Designing a nanobody against a HicB-like antitoxin

The target was a bacterial protein carrying a HicB-like antitoxin domain, of the kind found in toxin-antitoxin systems, and the binder was a nanobody of 113 residues.

The target sequence: MKNNSKQIYNYTVILEKEADGGYHAFCPVLKGCHSQGDSFEEAIENITEAIELYIESLRADNQSIPKEDLIVKPLSILA

The starting nanobody: DVQLVESGGGLVQPGGSLRLSCAASESFSKTRAAAWYRQGPGEQRELVAVIFGEDKIFYADSVKGRFTISRDNAKNMVYLLMSNLRPEDTAVYYCNRRRYEPWGQGTQVTVSS

Predicted structure:
């Protein structure tokens, strides 16, 4: 384990309930970074794994790791 | 806990092909990322290929165009099809799905004439 070589990356993940009771999870700024789980906690663990692999793959391909420039704003609409 | 078992390695001549398999002890009823790594003699373990959800795949430059990662969720399998093998591909190959799982024993691939 290499604590000195690790960096903290902050990414927003979005979870969507599926009709069968599970969750689909994805990271908007990492294109194609999706995962699923049977529970909220499992989906979070699975998308966390996917993000770690995504970052590792970007490093292996000598690409910059995207910084999140995402804003999430809930809106209340009277209709 | 999920256990991952690598298989399919062997001795092959340069230009040959092998298909590695990664079997899981639990169902892949849901989509998860999975990866193949390799470690050559005296080298650090390196990432070879990753399959993310249904629409994203990564390959290391050294294997692009020669290796294909795939998965079969119904069979709890992840595969690495290796073509046009070179002596530089000689390594122990490992599969891993998440950073917390221990590494398996791997499967040895030896490419020599």
């Amino acid at each position: 384990m290499k604590n000195n070589s690790k960096q903290i990356y902050n990414y927003t993940v979005i979870l969507e309930k599926e009709a069968d009771g599970g969750y689909h999870a994805f990271c908007p700024v990492l294109k194609g970074c999706h995962s699923q789980g049977d529970s909220f906690e499992e989906a979070i663990e699975n998308i966390t794994e996917a993000i770690e692999l995504y970052i590792e793959s970007l490093r292996a391909d000598n690409q910059s790791i995207p910084k999140e420039d995402l804003i999430v704003k809930p809106l209340s609409i009277l209709a | 806990d999920v256990q991952l078992v690598e298989s399919g390695g062997g001795l092959v001549q340069p230009g040959g092909s092998l298909r590695l398999s990664c079997a899981a002890s639990e169902s892949f009823s849901k989509t998860r990322a999975a990866a193949w790594y390799r470690q050559g003699p005296g080298e650090q373990r390196e990432l070879v290929a990753v399959i993310f959800g249904e629409d994203k795949i990564f390959y290391a430059d050294s294997v692009k165009g020669r290796f294909t990662i795939s998965r079969d969720n119904a069979k709890n399998m992840v595969y690495l099809l290796m073509s046009n093998l070179r002596p530089e591909d000689t390594a122990v190959y490992y599969c891993n799905r998440r950073r917390y799982e221990p590494w398996g024993q791997g499967t040895q691939v030896t490419v020599s004439s």

The site combined a helical stretch, from Glu42 to Asp61, with a neighboring loop and strand, from Lys31 to Gly37. The helix offered several acidic side chains around a hydrophobic patch of Ala50, Leu53 and Tyr54. Numbering here runs sequentially along each chain and follows no antibody scheme.

All structures and changes in binding came from computation, with nothing measured. Each variant was compared with the parent sequence, meaning the best design up to that point.

The first variant had tyrosine in place of Phe52 and serine in place of Arg98, and it came out behind in the prediction. In the parent, Phe52 of CDR2 had rested on the target's Leu53 and Tyr54, while Arg98 of CDR3 had formed a salt bridge with Glu49. The variant could not be placed reliably on the target. A hydroxyl may have been unwelcome on that hydrophobic patch, but the two mutations could not be judged separately.

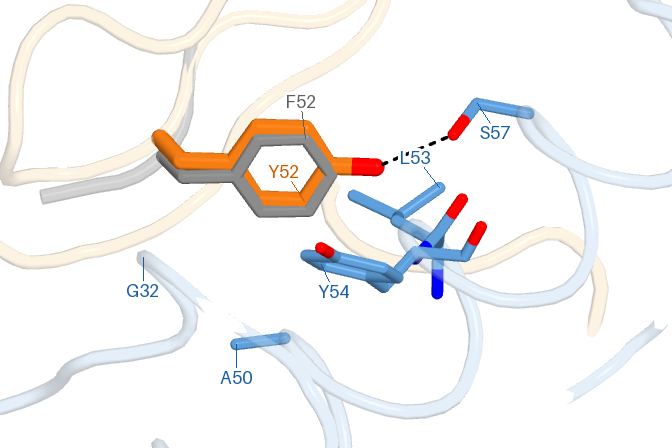
Tyrosine in place of Phe52 near the target's Ala50, Leu53 and Tyr54, with the old side chain gray, the new one orange and target residues blue. Throughout, dashed lines are the polar contacts of just the one model drawn; the text goes by what most predictions agree on, which may be fewer bonds.

Arginine in place of Phe58, in CDR2, was predicted to improve binding. The phenylalanine had lain against the target's Ser57, Ala60 and Asp61. Arginine hydrogen-bonded to Tyr54 and Ser57, touched Leu58 and formed a salt bridge with Asp61. A long, positive side chain apparently suited this polar, acidic end of the helix better than a ring did. This variant became the parent sequence.

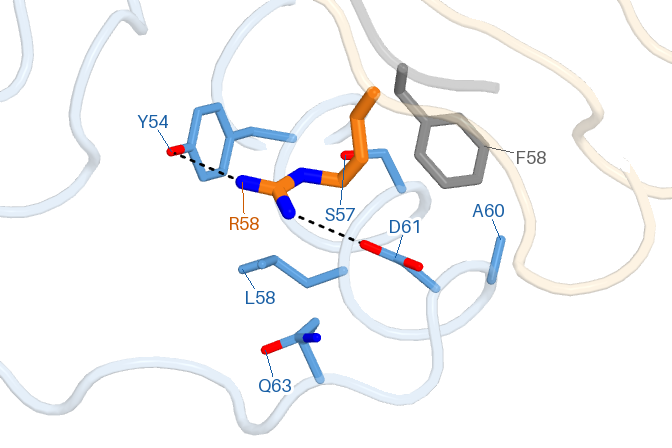
Arginine in place of Phe58, with the target's Tyr54, Ser57, Leu58 and Asp61.

Next came histidine in place of Val50, tryptophan in place of Tyr59, tyrosine in place of Arg97 and phenylalanine in place of Tyr100. Together they were predicted to impair binding severely. Val50 had sat against the target's Leu53 and Tyr100 had hydrogen-bonded to Glu52, whereas the other two had only grazed the target. Crowding near Leu53 was one possible cause, but no trustworthy complex emerged to test that idea.

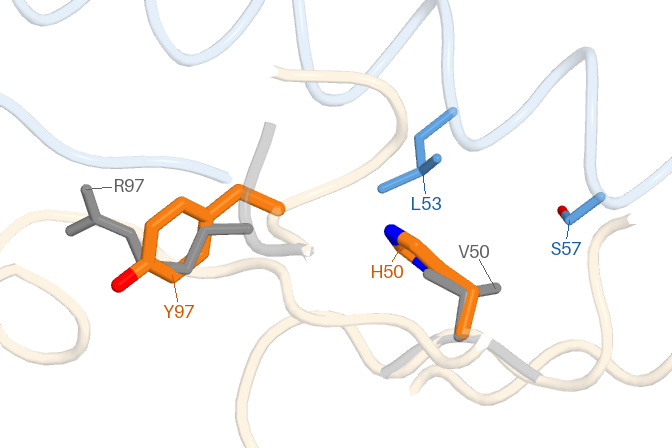
Histidine in place of Val50 and tyrosine in place of Arg97, laid onto the earlier design's pose near the target's Leu53 and Ser57.

With phenylalanine in place of Lys56, the nanobody was predicted to bind more tightly. This CDR2 lysine had touched the target's Gly32 and Tyr54. The ring kept both contacts and added Lys31, while the binder's Phe52 now reached Cys33, although Thr31 lost part of its hold on the strand. A flat, uncharged ring probably fitted better between the loop and the tyrosine, and it also removed a positive charge near the target's Lys31. Phe56 was carried forward.

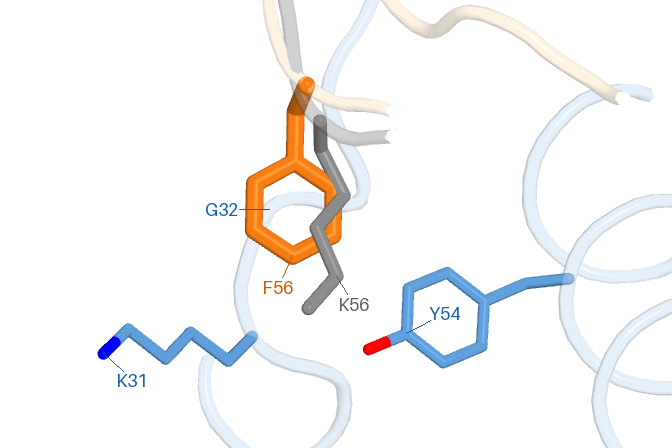
Phenylalanine in place of Lys56, with the target's Lys31, Gly32 and Tyr54.

Valine in place of Ala33, together with isoleucine in place of Phe56, came out far behind in the prediction. In CDR1, position 33 exchanged contact with the target's Ala50 for Leu53, and the adjacent Arg32 lost its salt bridge to Glu49. Ile56 left Tyr54 and only brushed the loop. New salt bridges from the binder's Lys30 to Asp38 and Glu42 did not make up the difference. Losing the ring was a plausible cause, though valine may have shared the blame.

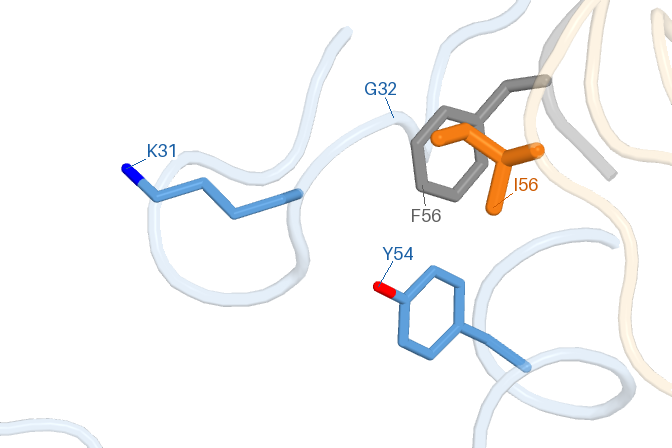
Isoleucine in place of Phe56, with the target's Lys31, Gly32 and Tyr54.

Glutamine in place of Ala33, on its own, was predicted to leave binding about the same. It kept the contact with the target's Ala50, added Leu53, and hydrogen-bonded to Ser35 and the backbone of Asn46. Meanwhile the binder's Arg32 traded Glu49 for Glu42 as its salt-bridge partner. The extra contacts brought no clear gain, perhaps because burying an amide has its own cost, and the parent stayed.

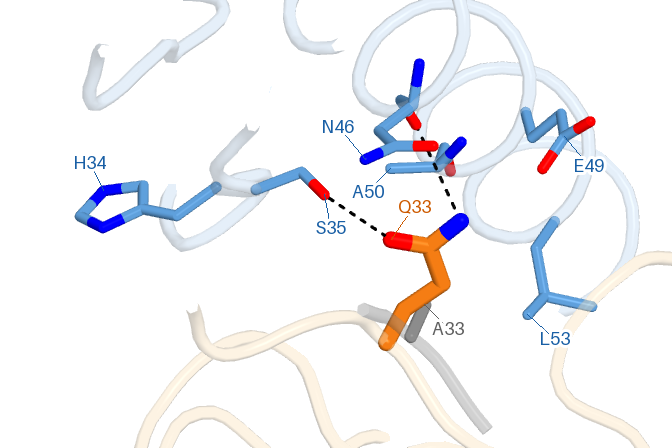
Glutamine in place of Ala33, with the target's Ser35, Asn46, Ala50 and Leu53.

Another variant carried histidine in place of Phe52, glutamate in place of Arg58, and phenylalanine in place of both Tyr59 and Arg98. It was predicted to bind much more weakly, and its position on the target was uncertain. Phe52 had covered the target's Cys33, Ala50, Leu53 and Tyr54, and Arg58 had paired with Asp61, while the other two residues had been marginal. A polar ring on the hydrophobic patch and an acid facing an acid were both reasonable suspects.

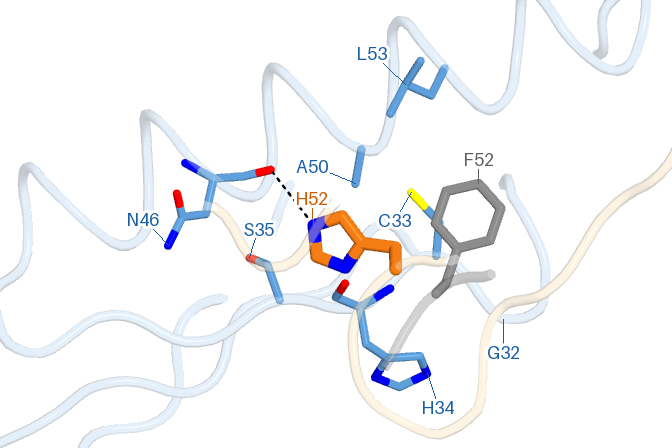
Histidine in place of Phe52, with the target's Cys33, His34, Ala50 and Leu53.

Tyrosine in place of Gly53, in CDR2, made little difference to predicted binding. Glycine had scarcely reached the target's His34, whereas tyrosine spread across His24, His34, Ser35 and Gln36. The binder's Phe52 lost contact with Cys33, which may have offset that gain. The mutation was not kept at this stage.

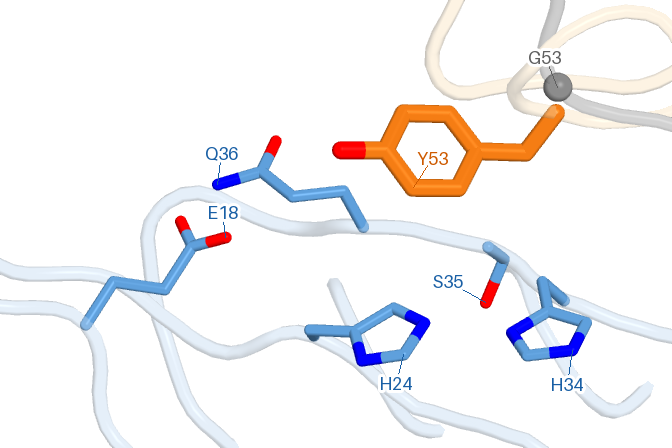
Tyrosine in place of Gly53, with the target's His24, His34, Ser35 and Gln36.

A variant with leucine in place of Ala33, leucine in place of Phe52, asparagine in place of Phe56 and phenylalanine in place of Tyr59 was predicted to diminish binding. Leu33 added contacts with the target's Glu49 and Leu53, but Leu52 no longer reached Cys33 or Ala50. Asn56 hydrogen-bonded to the backbone of Lys31 and Gly32 while giving up Tyr54, and position 59 stayed peripheral. The binder's Arg32 also lost Asn46 and Glu49. The smaller side chains at 52 and 56 seemed to cover the patch less well, although neither was isolated.

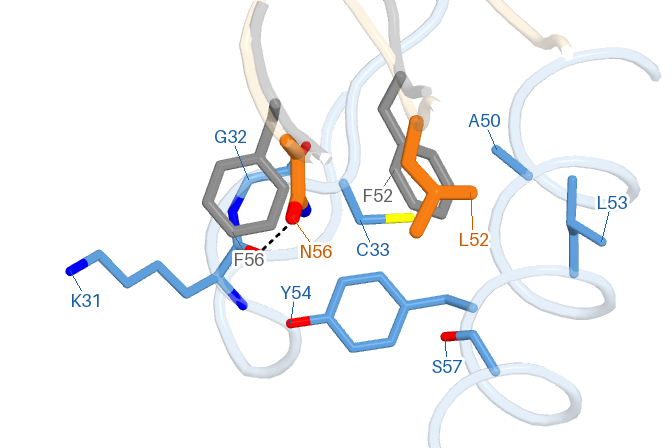
Leucine in place of Phe52 and asparagine in place of Phe56, with the target's Lys31, Gly32, Cys33, Leu53 and Tyr54.

Glutamine in place of Ala33 and tyrosine in place of Gly53 then returned, joined by glycine in place of Glu54 and alanine in place of Arg98. This combination came out ahead in the prediction. Gln33 hydrogen-bonded to the target's Glu49 and lay against Ala50 and Leu53, and Tyr53 again covered the strands. Ala98 sat against Glu49, which the arginine had by then only skimmed, and the binder's Arg99 gained a salt bridge to Glu56. Position 54 had no stable contact before or after. Since the first two mutations had each been neutral alone, the gain presumably came from their pairing or involved the other two. All four entered the parent sequence.

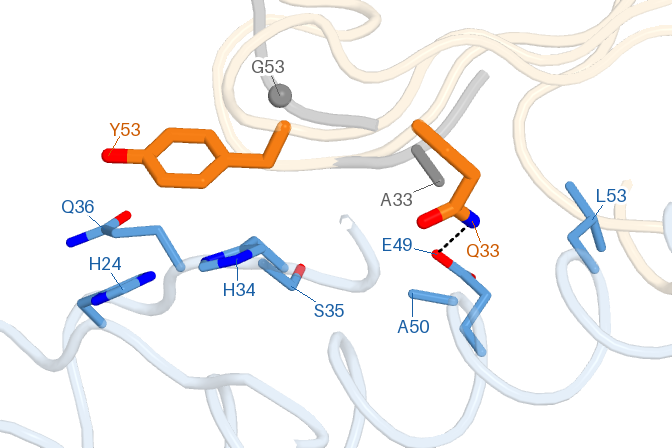
Glutamine in place of Ala33 and tyrosine in place of Gly53, with the target's His24, His34, Gln36, Glu49 and Leu53.

Glycine in place of Tyr100 was predicted to be harmless, with no real benefit either. In this parent the CDR3 tyrosine had only grazed the target's Lys6, and glycine made no lasting contact, so there had probably been little to lose. The parent was retained.

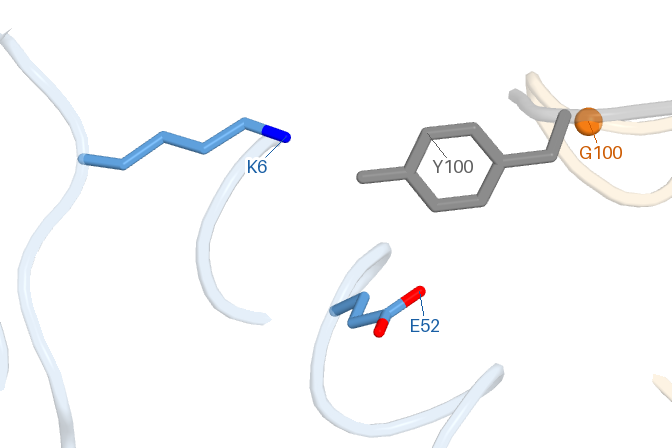
Glycine in place of Tyr100, with the target's Lys6 and Glu52.

Alanine in place of Tyr53 was predicted to be harmful. It still touched the target's His34 but gave up His24, Ser35 and Gln36, and the binder's Gln33 lost its hydrogen bond to Glu49. The large ring therefore appeared to contribute in this background, even though adding it to an earlier parent had changed little. Tyr53 stayed.

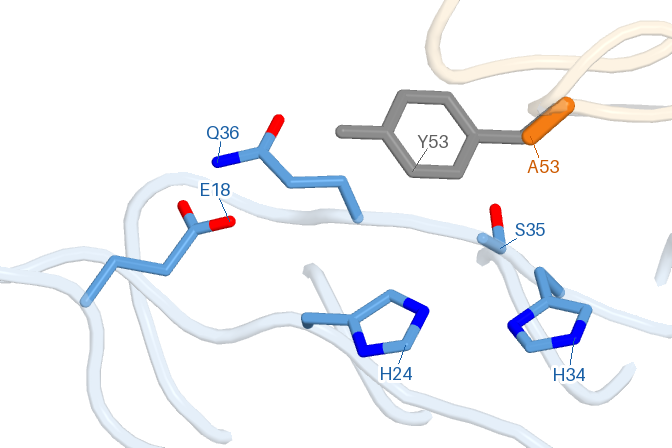
Alanine in place of Tyr53, with the target's His24, His34, Ser35 and Gln36.

Isoleucine in place of Thr31, combined with glycine in place of Tyr100, was predicted to boost binding. Thr31 of CDR1 had made backbone hydrogen bonds with the target's Ser35 and Gln36, yet neither new residue held a stable contact. Instead the binder's Arg32 left Asn46 and Glu49, hydrogen-bonded to Gln36 and formed a salt bridge with Asp38. Because Gly100 alone had been neutral, isoleucine was the likelier source of the gain, perhaps by letting CDR1 settle differently. Both mutations were carried forward.

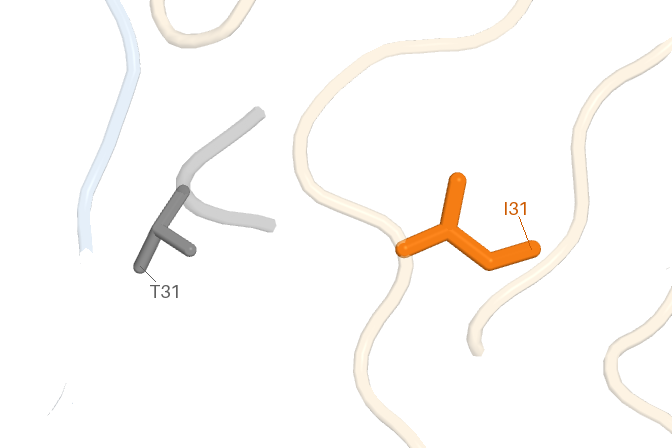
Isoleucine in place of Thr31, with the old binder laid onto the new pose and no target residue close enough to be drawn.

The next variant had proline in place of Gln33, alanine in place of Tyr53, lysine in place of Ala98 and alanine in place of Glu101. Its predicted binding was far weaker. Proline kept the target's Ala50 and Leu53 but lost the hydrogen bonds to Ser35 and Asn46, Ala53 retained only His34, and the binder's Arg32 let go of Gln36 and Asp38. In CDR3, Lys98 paired with Glu49, and Ala101 removed a negative charge near Glu45 and Glu49. Those seemingly favorable changes did not rescue the variant, probably because so much contact with the strand had gone.

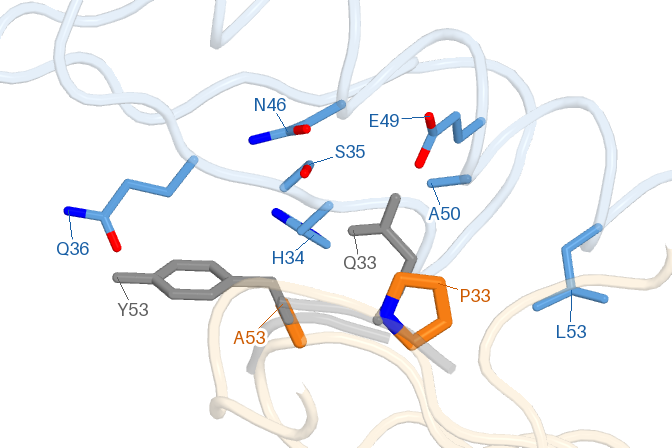
Proline in place of Gln33 and alanine in place of Tyr53, with the target's His34, Ser35, Gln36, Asn46 and Leu53.

Valine in place of Arg58 came out behind in the prediction. It touched only the target's Ser57, giving up the hydrogen bond there, the contacts with Tyr54 and Leu58, and the salt bridge to Asp61. As with the original phenylalanine, a nonpolar side chain seemed a poorer match for this spot, and arginine remained.

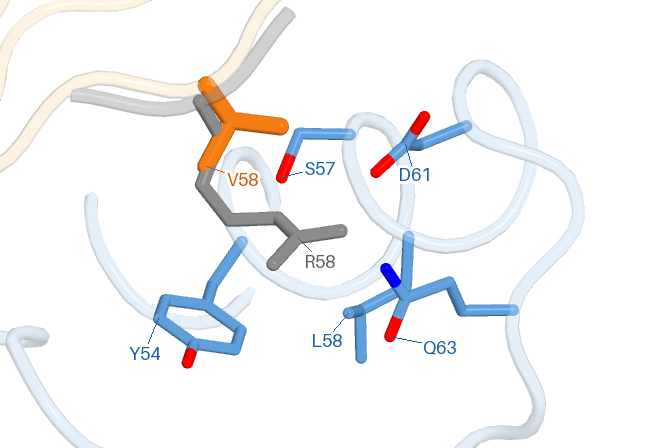
Valine in place of Arg58, with the target's Tyr54, Ser57, Leu58 and Asp61.

Aspartate in place of Arg32 was predicted to impair binding. Arginine had formed salt bridges with the target's Asp38 and Glu42. Aspartate lay against His34 and Ser35 and kept a hydrogen bond to the backbone of Gln36, but it could not pair with those acids. The binder's Gln33 also lost its hydrogen bonds to Ser35 and Asn46, so reversing the charge appeared to unsettle a neighbor as well. The parent kept Arg32.

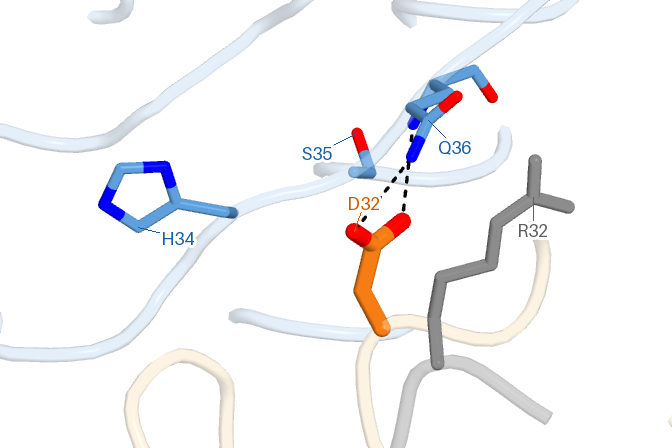
Aspartate in place of Arg32, with the old binder laid onto the new pose beside the target's His34, Ser35 and Gln36.

With valine in place of both Phe52 and Phe56, isoleucine in place of Arg58 and serine in place of Ala98, the design fell far behind in the prediction. No dependable binding arrangement was found. The variant had given up both rings around the target's Tyr54 and the charge facing Asp61, and had altered a small contact with Glu49. The result fitted the earlier CDR2 variants, without showing which loss mattered most.

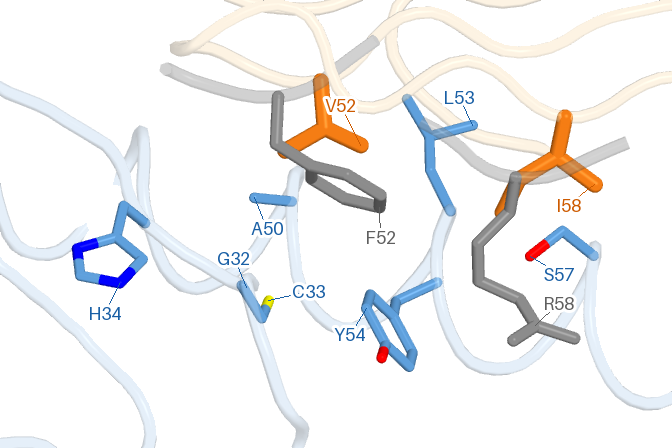
Valine in place of Phe52 and isoleucine in place of Arg58, with the target's Cys33, Ala50, Leu53, Tyr54 and Ser57.

The best design overall was the parent that had acquired Ile31 and Gly100, and it also carried Gln33, Tyr53, Gly54, Phe56, Arg58 and Ala98. It was predicted to bind far more tightly than the starting nanobody, and its interface was modelled with confidence.

The final sequence: DVQLVESGGGLVQPGGSLRLSCAASESFSKIRQAAWYRQGPGEQRELVAVIFYGDFIRYADSVKGRFTISRDNAKNMVYLLMSNLRPEDTAVYYCNRARGEPWGQGTQVTVSS

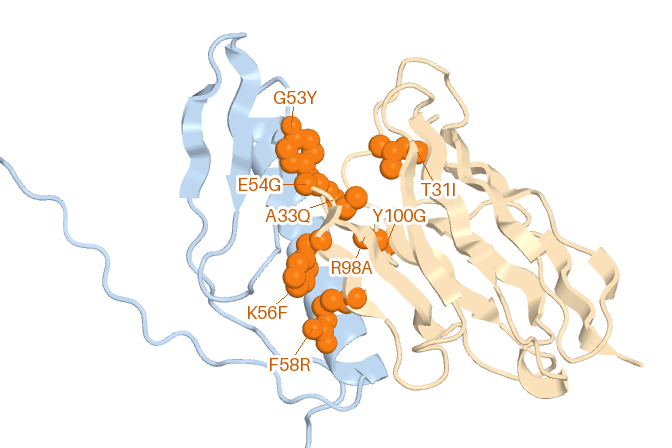
The whole final complex, with the target pale blue, the binder pale orange and the side chains that differ from the start as orange spheres.

For this target, the predictions favored aromatic rings in CDR2 with a positive charge on either side. The binder's Phe52 covered the hydrophobic patch around Leu53, Phe56 lay between the target's loop and Tyr54, and Tyr53 covered the strands around His34. Arg58 met the target's Asp61, while Arg32 met Asp38 and Glu42. Gln33 linked strand and helix, though it was neutral alone, and Ile31 seemed to help indirectly. The framework's Tyr37 and Leu47 stayed against the target's Glu56 throughout to the final design, with their importance untested, and the ring at position 100 appeared dispensable.

The predictions argued against an acid at binder position 32, a nonpolar side chain at 58, and shrinking Tyr53 once its companion mutations were present. Every variant that replaced Phe52 or Phe56 also came out behind, although always with other mutations alongside, so keeping both rings was the safer reading of the predictions.